A minibinder for a bacterial CRISPR-associated protein of the Csx3 family

Let's begin with the surface our binder covers. On this Csx3 protein it is mostly loops, with a few helical residues alongside, and it mixes aromatic rings and a proline with charged side chains. Nothing here is measured: every structure and every effect is a prediction.

Here is the target: MVRFEVKELSEIDATLVEFEIVDGVLSVEEGFSIELPEVPFDKGVILSGRGPIWFYGRLLHAYHPSRWVAVFDPRLGAVVVASHWRGVSEGTVIPREKLR

And here is the starting binder: DDEEDYAEFLVELFAEFMVEMFKNKKKNPKKYKRLKKQVIKLAKVLKKEGKLKIAANKSRKKFEKEYKKNPDKDFEDFLKELEKKA

This is the structural model for those sequences.
């Protein structure tokens, strides 16, 4: 089971999507059957949570219509992996302090 | 400008999703339903940017190119609904 929390980060025009895989294991079948949170496309999206590499692939694919998409790394902050918005470059690191 | 560039990306994406959505209407109803949600969200943003009619026309041309025929009634009815509601 995957639990989602969605938080607006108005200072940086982004939506934070946090997920938690409850009870430790996410099957491929469940990972592709779960309904993902609906978020505004005309903002950035930041994905945060512990999960398998393929699940991040699904999440990134689903949210790629957004202005930009980033993935949270606890050591770095949110790393922008895809952008359709010239003001936010791929490879930009958003500090952890801005994600609260 | 960033807003115009993003809107143009969404115009292209809308056309792509519309054709893909109708490819799957009978063959894969789950995928159809998922794409329909995305298209509705795209339509709202595109209307806000004044680009929904441009996007709808692009989707008609993409359908025509893909299938070598005019868009069918279901496709056109859905576009009219989006333009009316969005």
């Amino acid at each position: 089971m995957v639990r989602f929390e969605v938080k607006e980060l108005s200072e940086i025009d982004a939506t934070l999507v946090e997920f938690e895989i409850v009870d430790g294991v996410l099957s491929v079948e469940e990972g592709f059957s779960i309904e993902l949170p609906e978020v505004p496309f005309d903002k950035g999206v930041i994905l945060s949570g512990r999960g398998p590499i393929w699940f991040y692939g699904r999440l990134l694919h689903a949210y790629h219509p957004s202005r930009w998409v980033a993935v949270f790394d606890p050591r770095l902050g949110a790393v922008v992996v895809a952008s359709h918005w010239r003001g936010v470059s791929e490879g930009t690191v958003i500090p952890r302090e801005k994600l609260r | 400008d960033d807003e115009e560039d993003y809107a143009e990306f969404l115009v292209e994406l809308f056309a792509e999703f519309m054709v893909e959505m109708f490819k799957n209407k009978k063959k894969n109803p789950k995928k159809y339903k998922r794409l329909k949600k995305q298209v509705i969200k795209l339509a709202k943003v595109l209307k806000k940017e004044g680009k929904l009619k441009i996007a709808a026309n692009k989707s008609r041309k993409k359908f025509e190119k893909e299938y070598k025929k005019n868009p069918d009634k279901d496709f056109e009815d859905f576009l009219k609904e989006l333009e009316k509601k969005a």

The binder's first helix lies against target P65 and the loop from H84 to G87, while its second covers target F41 and nearby acidic residues. We build each design on the best so far, which we call the reference.

We start in the second helix, with K to A at position 41 and L to M at position 42. This variant shows better predicted binding and becomes the reference. Alanine gives up lysine's hydrogen bond to the target's V39 backbone but still touches target F41. Methionine keeps leucine's contact with that ring and also reaches target P65, while binder Q38 gains a hydrogen bond to the target's A62 backbone. The helix may fit more snugly, though we cannot credit either mutation alone.

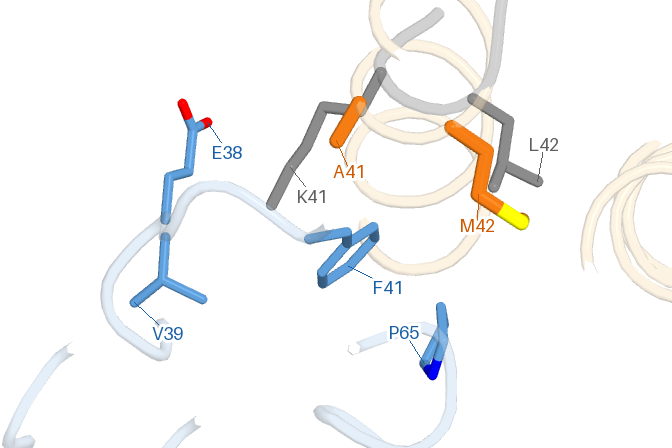
Here are K to A at position 41 and L to M at position 42, old side chains gray and new ones orange, with target V39, F41 and P65 in blue. Each close-up shows one of several predicted models, with close polar atoms joined by dashes; the text follows the consensus of the predictions, so the two can differ.

Once we make L to R at position 13, R to Q at position 34 and K to Q at position 37, the binder is predicted to hold more loosely, so the reference stays. Leucine's packing against target P65 gives way to an arginine that only grazes target H64, and position 37 loses its salt bridge to target E35. Those losses may outweigh any relief from removing a positive charge near target R58.

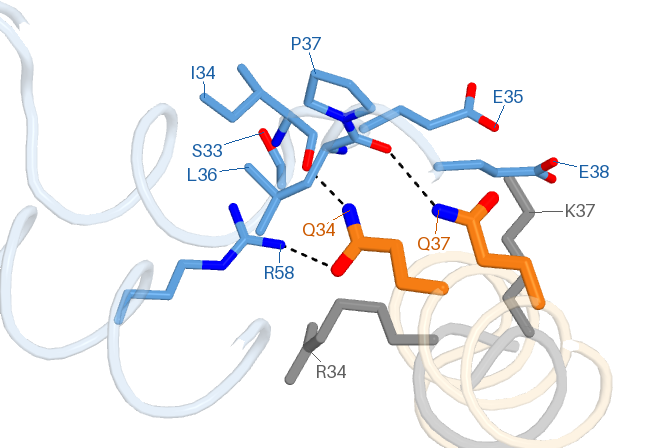
R to Q at position 34 and K to Q at position 37 appear with target E35, E38 and R58.

Compared with the reference, D to A at position 5, Y to Q at position 6 and K to Q at position 48 produce far looser predicted binding. The original residues supply salt bridges to target R86 and D42, plus the tyrosine's broad contact with the loops. This design cannot be placed reliably on the target, so we have no new contacts to inspect.

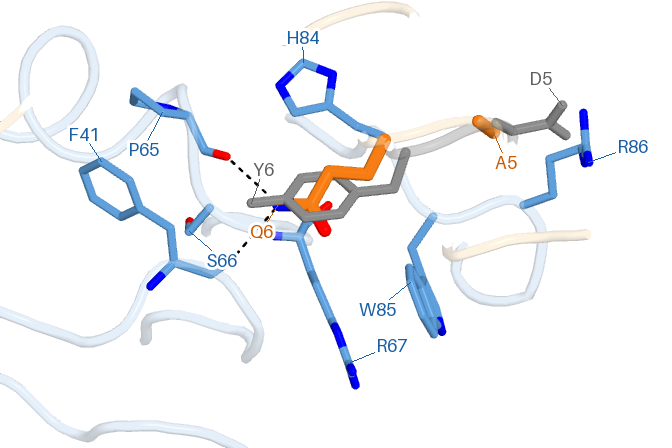
Y to Q at position 6 and D to A at position 5 appear with target F41, P65 and R86.

The variant with D to Y at position 2 shows essentially unchanged predicted binding, and we keep aspartate. Hydrogen bonds to the backbone of target R86 and G87 disappear, but the ring rests against target W85, R86 and G87, apparently an even trade.

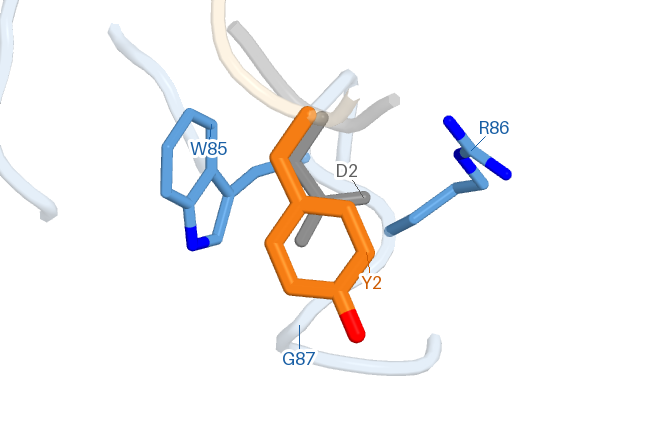
D to Y at position 2 is shown with target W85, R86 and G87.

Once Q to F at position 38 is in place, the binder is expected to bind far more loosely, and no dependable bound arrangement emerges. Phenylalanine cannot make glutamine's hydrogen bond to the target's A62 backbone, and its rigid ring may be too bulky here.

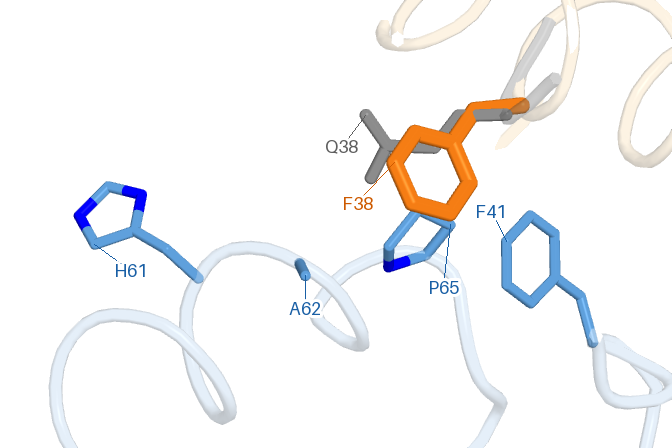
Target F41, A62 and P65 accompany Q to F at position 38.

Against the reference, D to L at position 5, F to P at position 9 and M to F at position 42 produce much looser modelled binding, with no trustworthy placement. We lose the salt bridge to target R86 and the ring that lies on target H64, P65 and H84. Proline may also disrupt the first helix, but we cannot separate these effects.

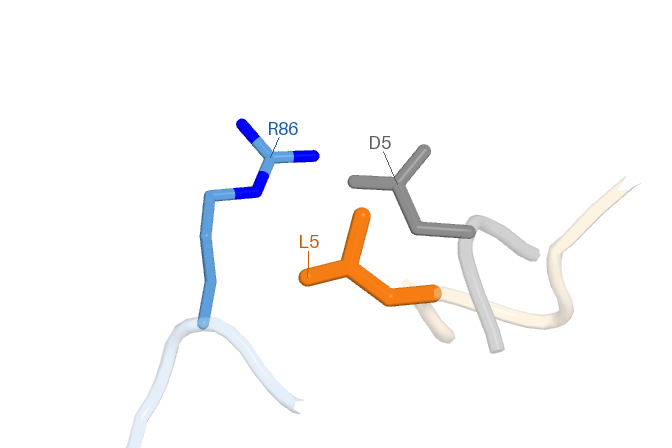
D to L at position 5 appears by target R86, with the variant laid onto the reference's pose.

The design with D to F at position 2 shows about the same predicted binding, so aspartate stays. Like tyrosine, phenylalanine swaps hydrogen bonds for packing along target W85, R86 and G87, suggesting that tyrosine's hydroxyl adds little here.

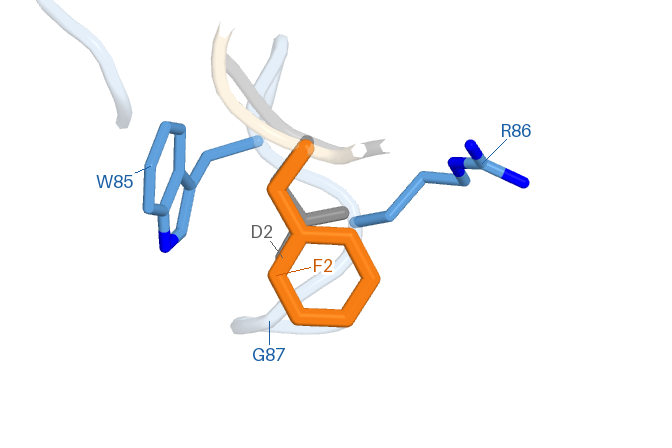
D to F at position 2 is shown with target W85, R86 and G87.

With Q to M at position 38, the binder is predicted to bind much as before, and we retain glutamine. Methionine replaces the hydrogen bond with packing against target A62 and P65. That bond therefore seems replaceable, and a flexible chain may fit where phenylalanine does not.

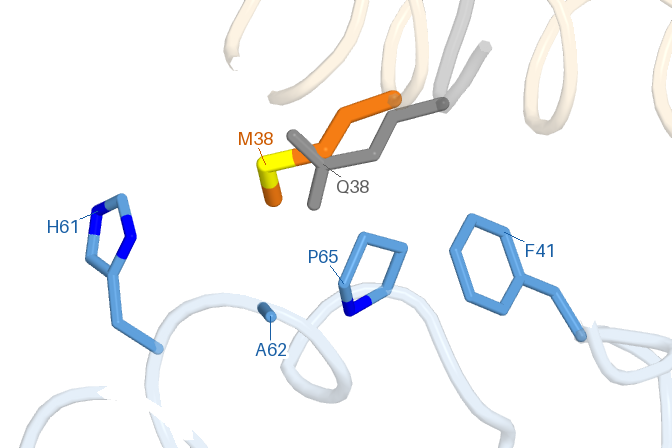
Target F41, A62 and P65 accompany Q to M at position 38.

Relative to the reference, Y to S at position 6 produces far looser predicted binding, leaving the binder's placement uncertain. Tyrosine hydrogen-bonds to the backbone of target F41 and P65 while nestling among target D42, S66, R67, H84 and W85. Serine has a hydroxyl too, but presumably lacks the reach and bulk to join these loops.

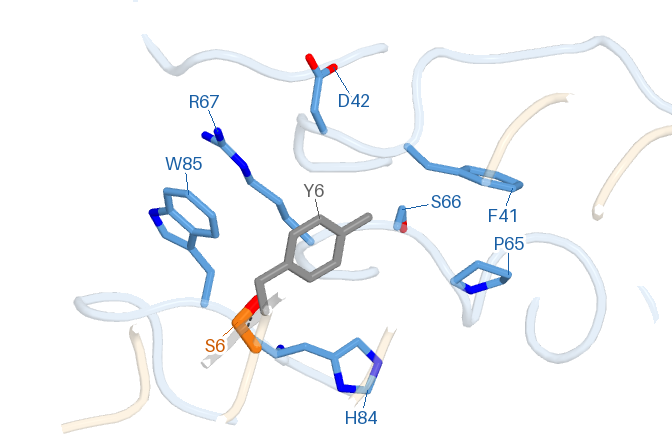
Y to S at position 6 appears among target F41, P65, R67 and W85.

The variant with Y to L at position 6 and Q to E at position 38 shows far poorer predicted binding and no convincing complex. Neither leucine's side chain nor a charged glutamate's can donate the original hydrogen bonds to the target backbone. Given the serine result, losing tyrosine could be explanation enough.

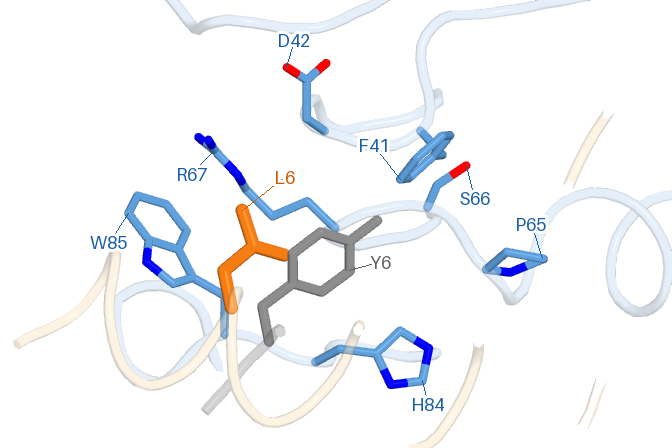
Y to L at position 6 appears among target F41, P65, R67 and W85.

Once we introduce E to Y at position 49, the binder is predicted to bind more tightly, and this becomes the reference. Glutamate has no lasting target contact, whereas tyrosine reaches from the second helix to hydrogen-bond with target R67, a plausible source of the gain. Meanwhile, binder D2 trades its hydrogen bond to the target's R86 backbone for one to W85, and binder K48 comes near the similarly charged target R67.

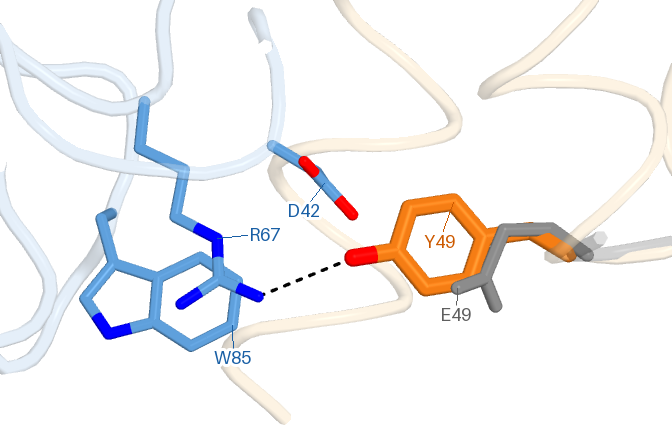
E to Y at position 49 is shown with target D42, R67 and W85.

Compared with this reference, R to K at position 34 produces equivalent predicted binding and is not kept. Lysine adds a hydrogen bond to the target's F32 backbone, but still holds a positive charge near target R58.

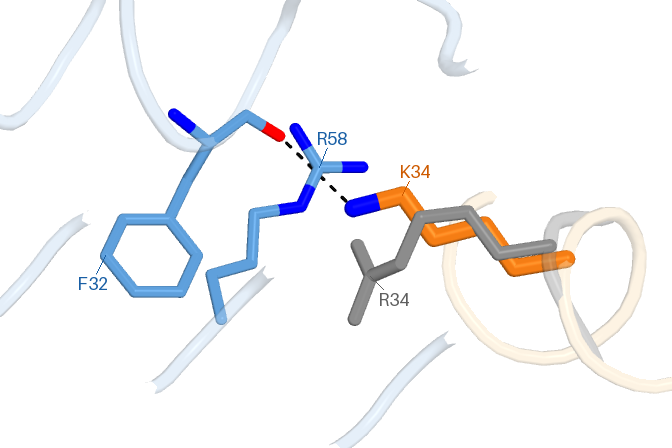
Target F32 and R58 accompany R to K at position 34.

The design with F to Y at position 9 and Q to L at position 38 shows poorer predicted binding. Tyrosine gains hydrogen bonds to target H84 and the H64 backbone, while leucine exchanges the bond to target A62 for packing there and on target F41. These contacts do not readily explain the decline.

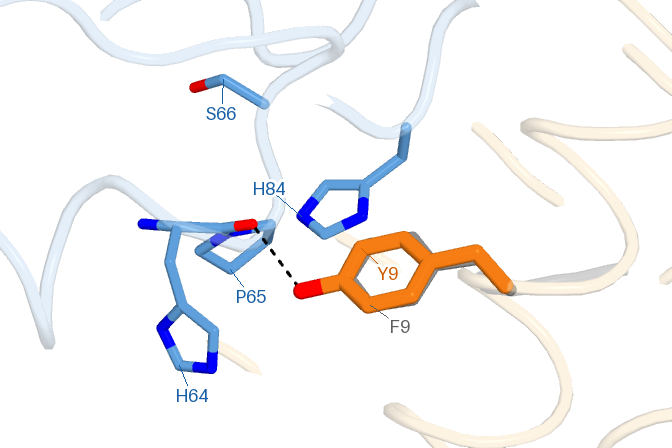
F to Y at position 9 appears with target H64, P65 and H84.

With F to L at position 9, the binder is expected to hold far more loosely. Leucine still touches target H84 but misses H64 and P65, and binder L10 loses its contact with that proline too. Being hydrophobic seems insufficient: it probably takes a broad ring to span this patch.

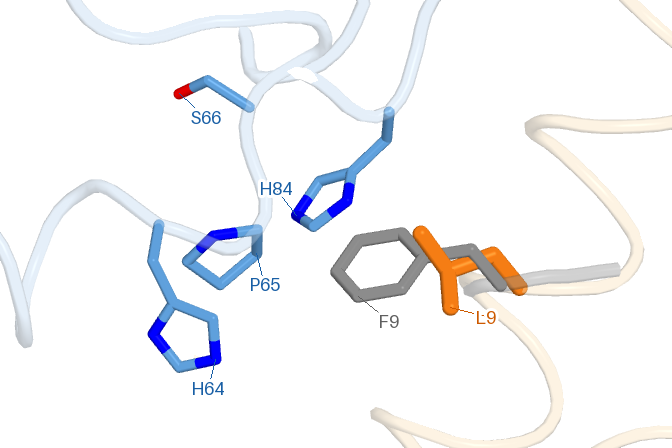
F to L at position 9 appears with target H64, P65 and H84.

Against the reference, D to Y at position 5, F to Y at position 17 and R to N at position 34 produce tighter predicted binding, and we carry all three forward. Binder Y5 replaces the salt bridge to target R86 with packing against target H84 and R86. Position 17, previously without steady contact, now brushes target H61, H64 and P65. Asparagine removes the positive charge near target R58. Added packing and reduced repulsion may both help, but neither is tested alone.

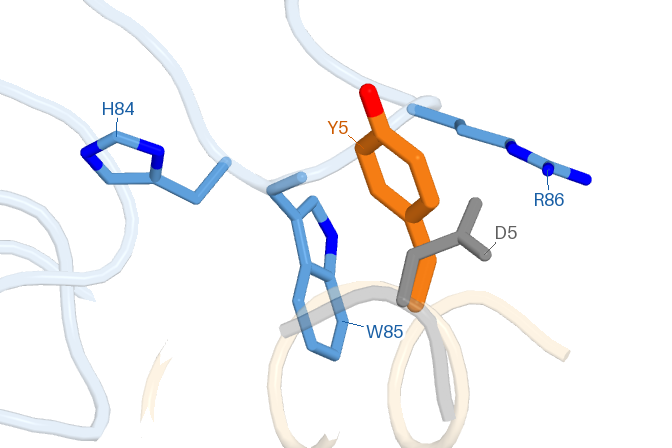
D to Y at position 5 is shown with target H84, W85 and R86.

The variant with D to E at position 2 shows unchanged predicted binding, so the reference stands. Glutamate keeps the backbone hydrogen bonds and gains a salt bridge to target R86, perhaps offset by losing the hydrogen bond to target W85.

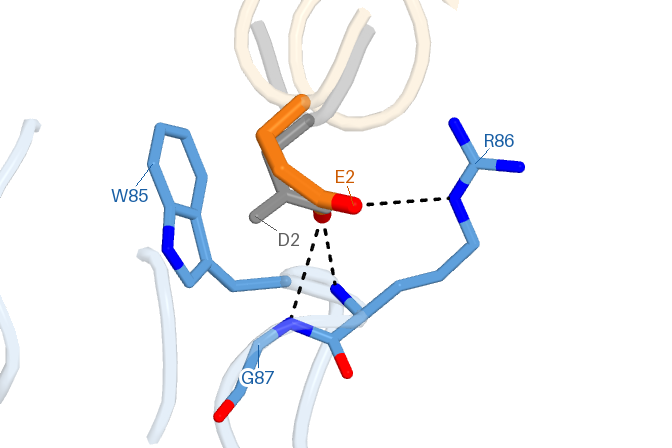
D to E at position 2 is shown with target W85, R86 and G87.

Our best design therefore carries Y5, Y17, N34, A41, M42 and Y49, and is predicted to bind far better than the start. Here is its sequence: DDEEYYAEFLVELFAEYMVEMFKNKKKNPKKYKNLKKQVIAMAKVLKKYGKLKIAANKSRKKFEKEYKKNPDKDFEDFLKELEKKA

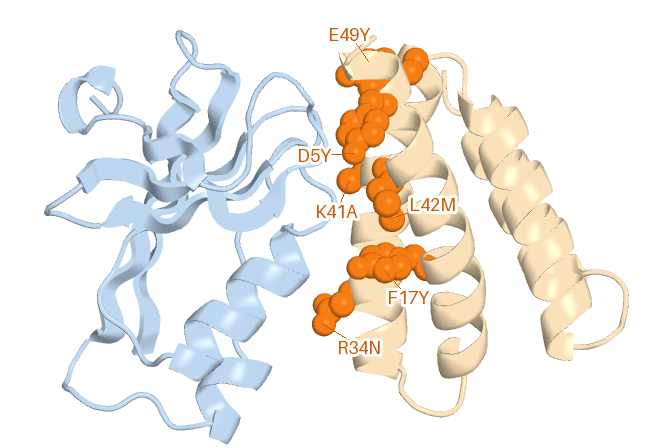
The whole final complex has the target pale blue, the binder pale orange and side chains differing from the start as orange spheres.

So what does this target want? On the binder's first helix, the predictions favor tyrosine at position 6, bonding to the target's loop backbones, and phenylalanine at position 9, spanning target H64, P65 and H84. On the second, they favor tyrosine at 49, reaching target R67, and flexible glutamine or methionine at 38. Binder A41 and M42 are favored as a pair against target F41, and binder Y5, Y17 and N34 as a group. Position 2 accepts acidic or aromatic side chains alike.

The predictions argue against smaller side chains at binder positions 6 and 9 and a bulky ring at 38. More tentatively, since the mutations come together, they favor keeping hydrophobic L13 and positively charged K37 in the binder.